Researcher: The target is a bacterial HD domain-containing protein.

Target sequence: MNNKERFIEVYKKYIHREGSDKLLEYLMSHSSDFFDAPASARYHGNYDGGLVEHSLNVYDCLKDYLERTRVKTTYGLNYNDESIAIVALLHDLCKINCYKKGTRNVKENGQWKQVPTFEYNDTLPYGHGEKSVYMISGYMRLTREEAFAIRYHMGFSGSEDARNVGAAFEMFPLAFALSTADMEATYFIEGKN

Starting binder: MSLADQGFEDDPREQVARIREFAEANSPDGIDPELVRRLVAFHRPIFEFRFGEEGVRLLEELL

The predicted pose of the binder on its target:
Amino acid sequence: MNNKERFIEVYKKYIHREGSDKLLEYLMSHSSDFFDAPASARYHGNYDGGLVEHSLNVYDCLKDYLERTRVKTTYGLNYNDESIAIVALLHDLCKINCYKKGTRNVKENGQWKQVPTFEYNDTLPYGHGEKSVYMISGYMRLTREEAFAIRYHMGFSGSEDARNVGAAFEMFPLAFALSTADMEATYFIEGKN
Amino acid sequence: MSLADQGFEDDPREQVARIREFAEANSPDGIDPELVRRLVAFHRPIFEFRFGEEGVRLLEELL
Repeated sequence: MNNKERFIEVYKKYIHREGSDKLLEYLMSHSSDFFDAPASARYHGNYDGGLVEHSLNVYDCLKDYLERTRVKTTYGLNYNDESIAIVALLHDLCKINCYKKGTRNVKENGQWKQVPTFEYNDTLPYGHGEKSVYMISGYMRLTREEAFAIRYHMGFSGSEDARNVGAAFEMFPLAFALSTADMEATYFIEGKN
Repeated sequence: MSLADQGFEDDPREQVARIREFAEANSPDGIDPELVRRLVAFHRPIFEFRFGEEGVRLLEELL
């Protein structure tokens, strides 16, 4: 099963919130490059399909973390499967359409021809987590904890004020868990190559 | 807090006004046409879903 097929299978299995089918239709549409986009410009997942792969790696890491006995019993963290899938699978929607395949005209031997190129054109002045929350909210509602988890998923490496990151992790443990899973996926799964 | 943004305006004209205000706030030397173009492209599929073709037409008037 390829990553696109697995993403759709997990999405449809666990996410039943009103509007979620329309969000999935958007992700699969010609208006979205979600299934072909990289996860980053130069580092981890910087290849076609890196974004969906990263989203699934984060889902696997988050699910594994939240199913540990210590997490469930000592830390008392219990989240339903729908919330886990939502925050992990959708946290990086901000990266949709940040890299587009295009063409440019070049002159070879006195003749114009088109050659492939890649274009990075995301200059929208949103923070990455904030942009993802905004995109999702156009289609379906998020719980407060889900929205905070997605907004602050970059943790202390993002653009959010560090005091706000700390407060979000304290108030909303799902935000801590998602940020941790994101780092684990990046450095231990994707970075080993 | 960004949680208030989960409630997109029910009236597409009001939502377009919010997008214009955002563009103005992020364009210190007058509204940047490239920023507007990118905001319209970003919002087009959401507007089509929520407001239909009339909503998309209203959104594109920003261009």

Modeller: Every structure and effect described here comes from computational prediction, not measurement.

Researcher: What's the likely effect of R50E on the binder?

Modeller: Likely a large loss in binding. In the parent, R50 on helix 2 hydrogen-bonds to the backbone of target G138. The variant has no reliable pose. Glutamate reverses the charge and cannot donate that bond, either of which could matter.

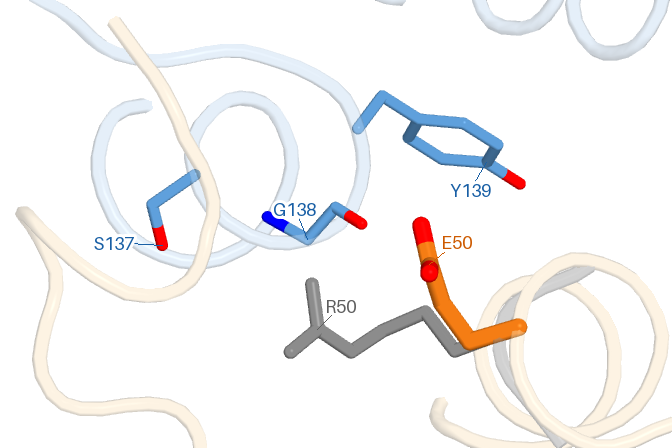
R50E laid onto the parent's pose near S137, G138 and Y139, with the old side chain gray, the new one orange and target residues blue. Dashes in these pictures mark polar contacts in a single prediction; the description keeps to bonds found in a majority of the models.

Researcher: Compared with the parent, does Q6N/F42Y improve binding?

Modeller: No, predicted binding declines. Loop residue Q6 has no stable contact, while F42 on helix 2 nestles against target L124, K131, Y134 and M135. The variant cannot be placed confidently. An added hydroxyl may suit that largely nonpolar patch poorly, but Q6N could also contribute.

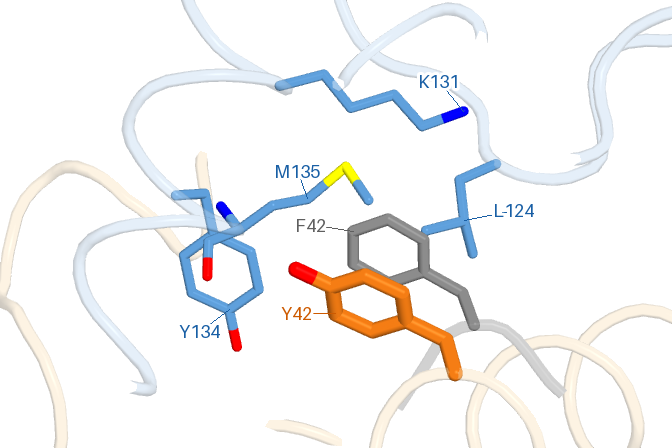
F42Y with target L124, K131, Y134 and M135.

Researcher: Tell me plainly whether R50N helps or harms binding.

Modeller: It harms predicted binding, though less than R50E. The shorter, neutral asparagine bonds to the backbone of target S137 instead of G138, and the pose shifts. Binder M1, Q6 and F8 find new contacts, but F8 loses target G138 and F49 loses target K22. Arginine's reach or charge may help hold the original arrangement.

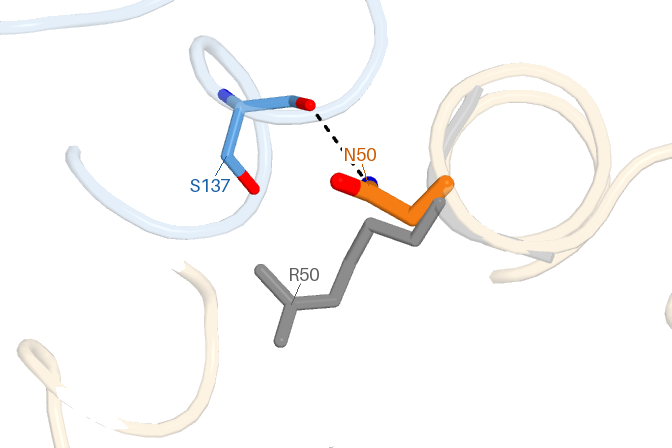
R50N by target S137, with the old binder laid onto the new pose.

Researcher: What is the expected affinity change for F8Y/H43F?

Modeller: A large predicted decrease, with no dependable pose. The parent's loop residue F8 rests on target Y134 and G138, and H43 on helix 2 both touches and hydrogen-bonds to Y134. Phenylalanine there is bulkier and cannot make that bond, but I can't separate the two substitutions.

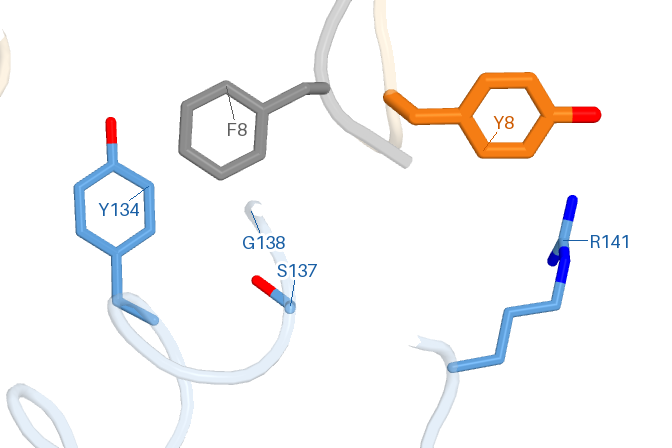
F8Y laid onto the parent's pose, with target Y134, S137, G138 and R141.

Researcher: Does L39K bind less well than the parent?

Modeller: Yes, much less well in the prediction. L39 on helix 2 lies against target L124, and with lysine no convincing pose emerges. A charged side chain is probably a poor partner for that leucine.

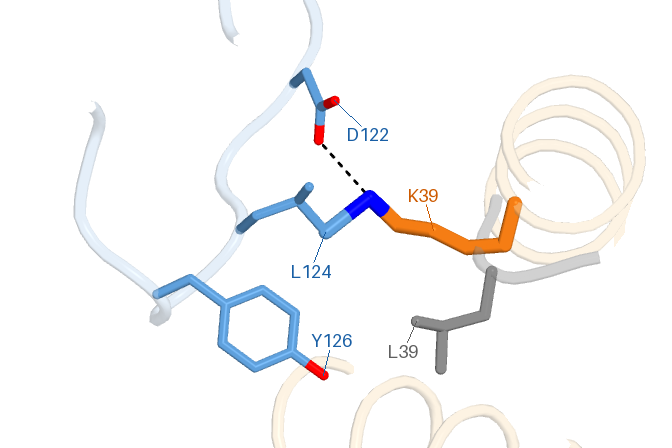
L39K with target D122, L124 and Y126.

Researcher: What's the likely effect of L3E/F8V?

Modeller: Likely a large loss, and the pose becomes uncertain. Binder L3, in the loop, has no consistent contact in the parent. Valine may be too short to replace F8's ring against target Y134 and G138, although the new charge at position 3 could matter too.

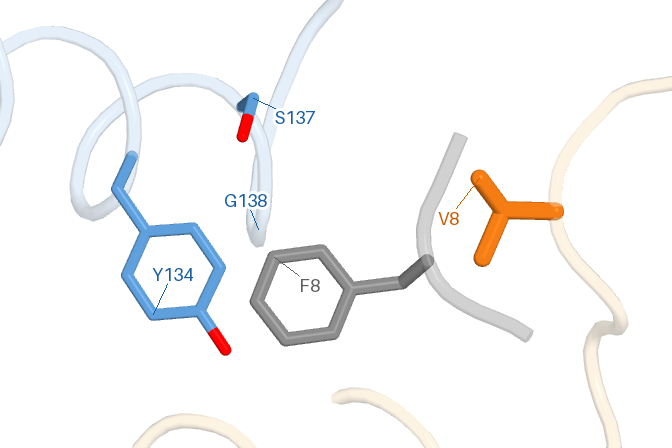
F8V laid onto the parent's pose, with target Y134, S137 and G138.

Researcher: Does F8N/F42L improve on the parent?

Modeller: No, predicted binding falls sharply, leaving no trustworthy pose. Both original rings touch target Y134, and the smaller replacements presumably cover less of that surface.

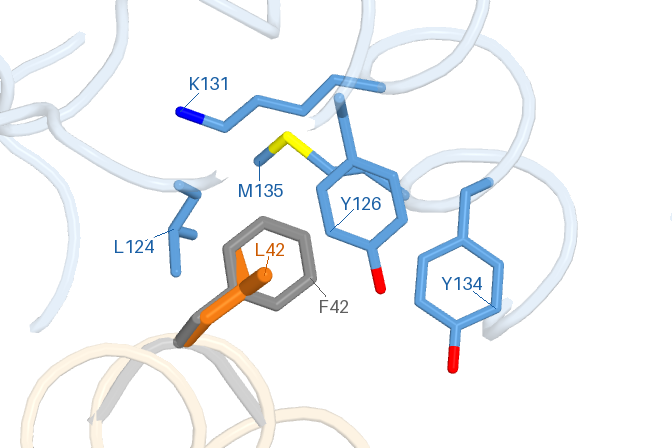
F42L laid onto the parent's pose, with target L124, Y126, K131, Y134 and M135.

Researcher: Does L39M/F49Q help or harm?

Modeller: It does considerable harm in the model, which finds no settled pose. The parent's L39 meets target L124, and F49 on helix 2 meets target K22 and Y139. Trading a branched side chain for a flexible one, or a ring for a polar amide, could loosen either contact.

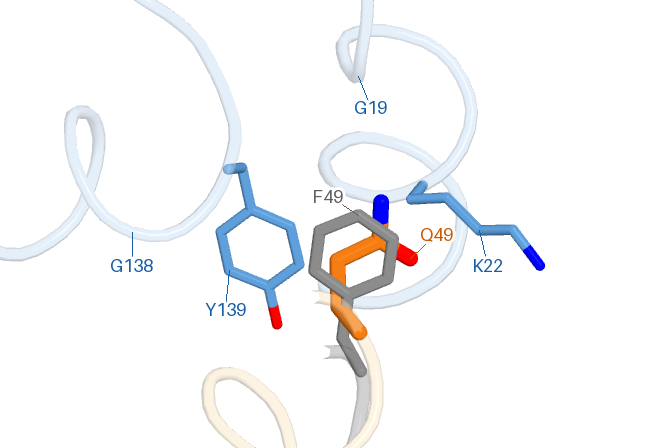
F49Q with target G19, K22, G138 and Y139.

Researcher: What affinity change is expected for F8M/L39E?

Modeller: A steep predicted decrease, without a reliable pose. Glutamate puts a charge where the binder meets target L124, so it may share lysine's problem. Methionine also removes the ring beside target Y134, so the cause is unresolved.

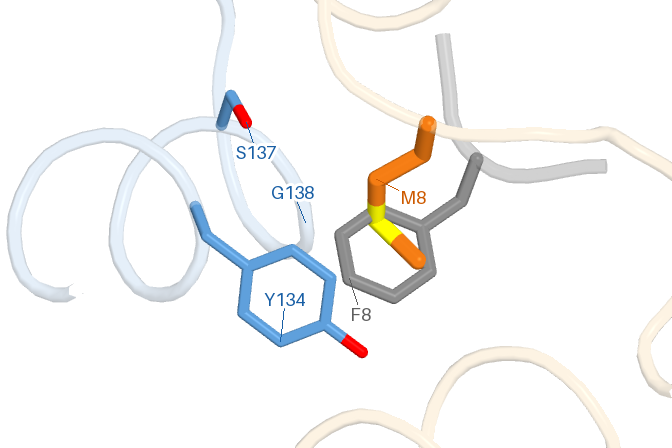
F8M with target Y134, S137 and G138.

Researcher: Does F8M/F42L bind less well than the parent?

Modeller: Yes, it is predicted to bind far less well, and its placement is unclear. Both replacements are hydrophobic, which suggests that the surface around target Y134 also needs the size or flat shape of at least one ring.

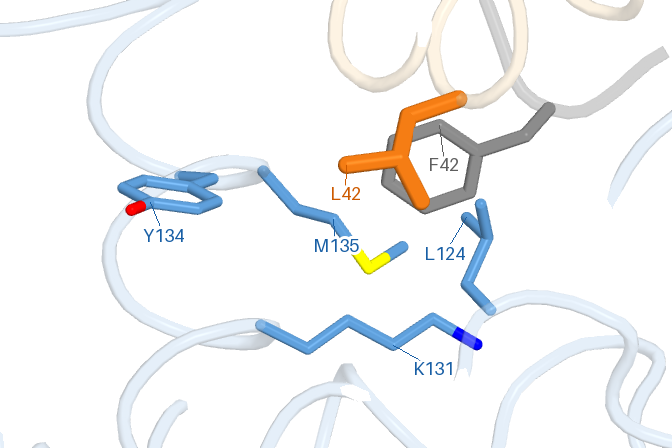
F42L with target L124, K131, Y134 and M135.

Researcher: What's the likely effect of Q6L?

Modeller: Likely a large gain in binding. Where glutamine had no lasting contact, leucine settles against target Y134. Binder L3 now touches target E130 and K131, and its backbone hydrogen-bonds to E130. A nonpolar side chain on the tyrosine ring seems to anchor the loop. Q6L becomes the parent.

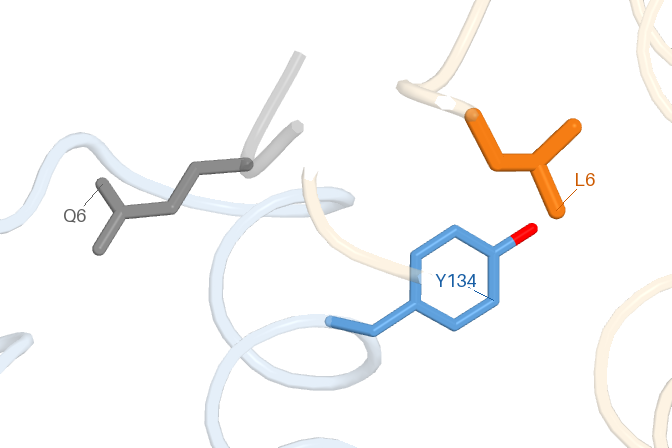
Q6L by target Y134, with the old binder laid onto the new pose.

Researcher: Compared with that parent, does F8Y/I46M improve binding?

Modeller: Yes, predicted binding improves. Y8 keeps a ring against target Y134, S137 and G138, and hydrogen-bonds to Y134's backbone, which phenylalanine's side chain cannot do. On helix 2, I46 only grazes target Y26 and M135, whereas the longer methionine rests on Y26.

Binder E48 gains a hydrogen bond to target S31, while binder Q15 and R50 lose theirs to Y134 and G138, so those two bonds look dispensable here. Neither substitution can take sole credit, and both carry forward.

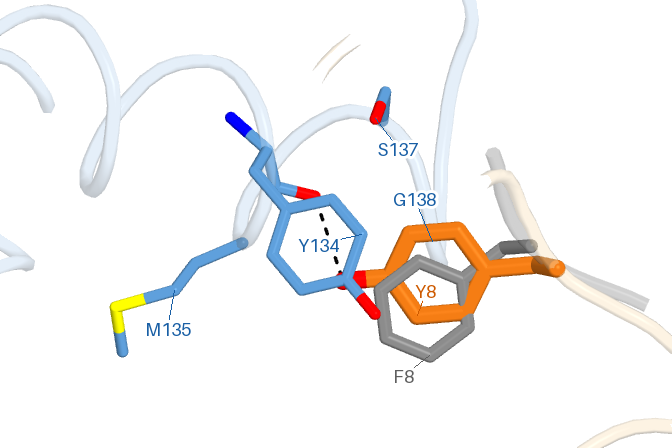
F8Y with target Y134, M135, S137 and G138.

Researcher: Tell me whether L35R/L39M helps or harms.

Modeller: It harms predicted binding badly. On helix 2, L35 brushes target L124, and arginine only brushes T123. M39 still meets L124, but the pose shifts. Despite new contacts for binder F22, F42 and P45, both L6 and Y8 lose target Y134. That loss may explain the decline, whichever substitution causes it.

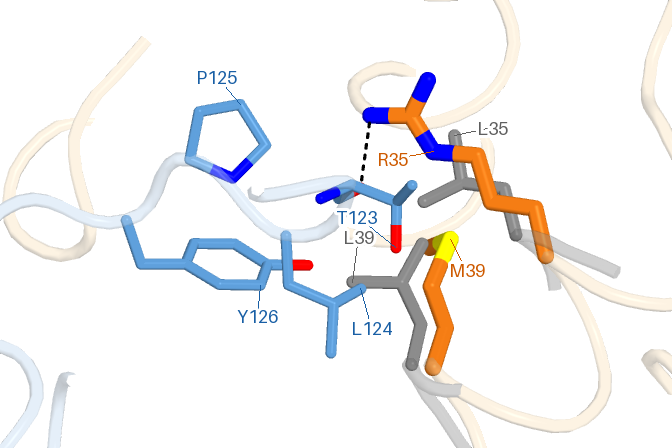
L35R/L39M with target T123, L124, P125 and Y126, the old binder laid onto the new pose.

Researcher: What is the expected affinity change for Y8D/F22L?

Modeller: A large predicted decrease. The small, charged aspartate keeps none of Y8's contacts. On helix 1, F22 touches target Y126, and leucine touches both P125 and Y126. The binder shifts, bringing L39, F42 and H43 to target Y126, while L6 loses target Y134 and R38 loses target T123 and L124. Losing the loop's ring is a plausible cause, though F22L may contribute.

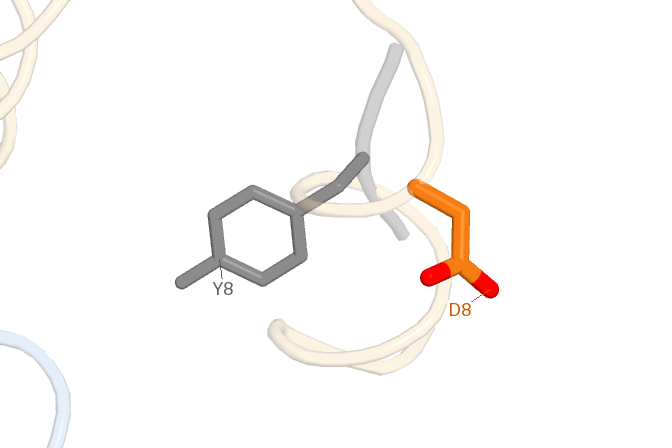
Y8D with the old binder laid onto the new pose, and no target residue near enough to draw.

Researcher: Does F42S/F49R bind less well than the parent?

Modeller: Yes, far less well by prediction, with no credible pose. In this parent, F49 lies against target K22, E25, Y26, S29 and Y139, and F42 still covers the patch around M135. A small polar serine and a charged arginine probably cannot replace that aromatic packing.

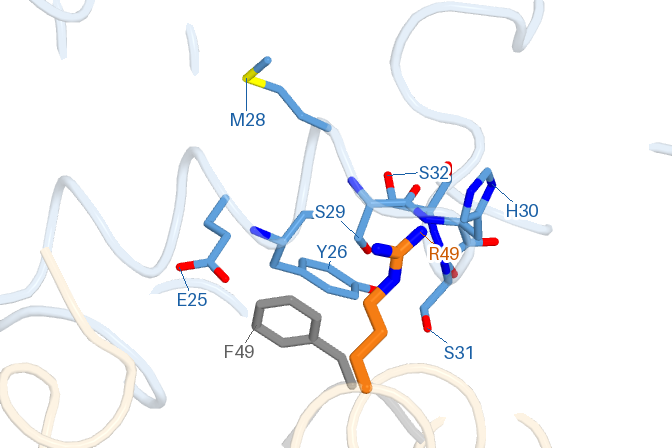
F49R laid onto the parent's pose, with target residues including E25, Y26, S29 and S31.

Researcher: What's the likely effect of E14A/H43M?

Modeller: Likely a gain. Position 14 on helix 1 makes no regular target contact before or after. M43 gives up histidine's hydrogen bond to target Y134 but still lies against it, and binder G7's backbone gains a bond to that tyrosine. Flexible methionine may let the loop settle, though removing E14's charge could also help. Both substitutions are kept.

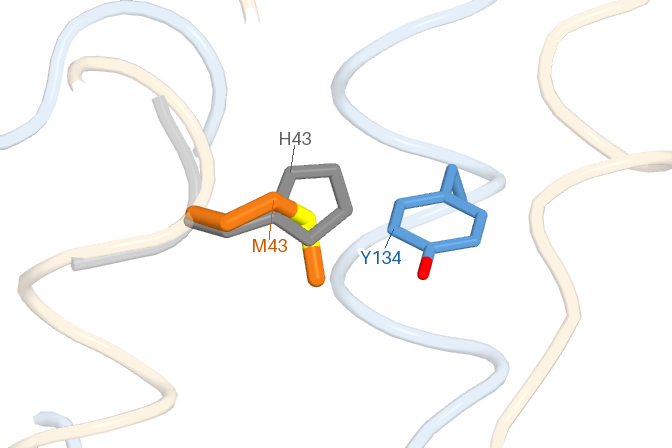
H43M with target Y134.

Researcher: Does Y8Q/F49L improve on the new parent?

Modeller: No, predicted binding drops sharply. Q8 merely skims target S137 and R141, giving up Y8's hold on Y134. L49 keeps target Y26 and Y139 but loses K22, E25 and S29. Binder G7 and E48 lose their hydrogen bonds, and the return of those from Q15 and R50 apparently cannot compensate.

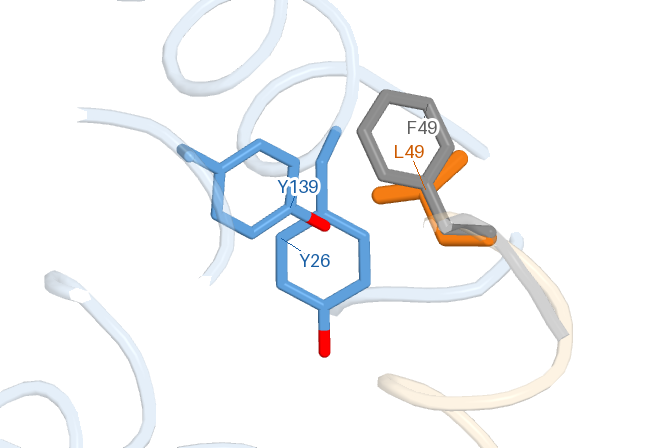
F49L with target Y26 and Y139, the old binder laid onto the new pose.

Researcher: Which design is best overall, and what does this target want?

Modeller: The best is Q6L/F8Y/E14A/H43M/I46M, with a confidently modelled interface and far better predicted binding than the start.

Final binder: MSLADLGYEDDPRAQVARIREFAEANSPDGIDPELVRRLVAFMRPMFEFRFGEEGVRLLEELL

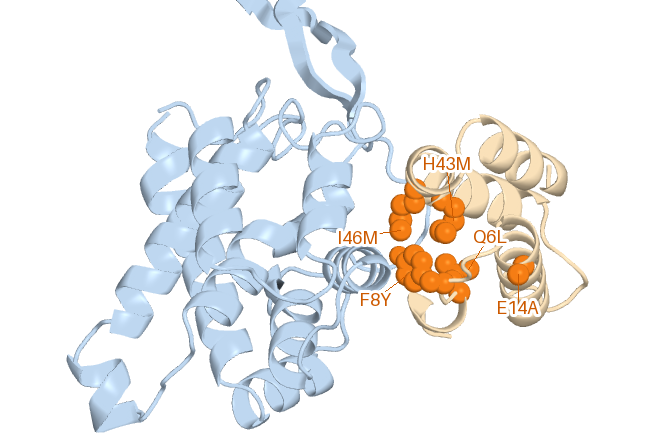
The final complex, with the target pale blue, the binder pale orange and side chains that differ from the start as orange spheres.

The predictions favor surrounding target Y134 with the binder's L3, L6, Y8, F42 and M43, supported by hydrogen bonds from G7 and Y8. Leucine at position 6 is the clearest single gain. They also favor leucine at 39 against target L124, and phenylalanine at 49 across target K22, Y26 and Y139. Binder F22 and R38 meet the target's T123–Y126 loop, and E48 bonds to target S31. Methionine at 46 came with a gain, but has no clear final contact.

They favor keeping arginine at 50 and avoiding charge at 39. Every variant that removed a ring at 8, 42 or 49 also fared much worse, though each carried a second substitution. Overall, they favor close nonpolar and aromatic packing, even at the cost of an individual hydrogen bond.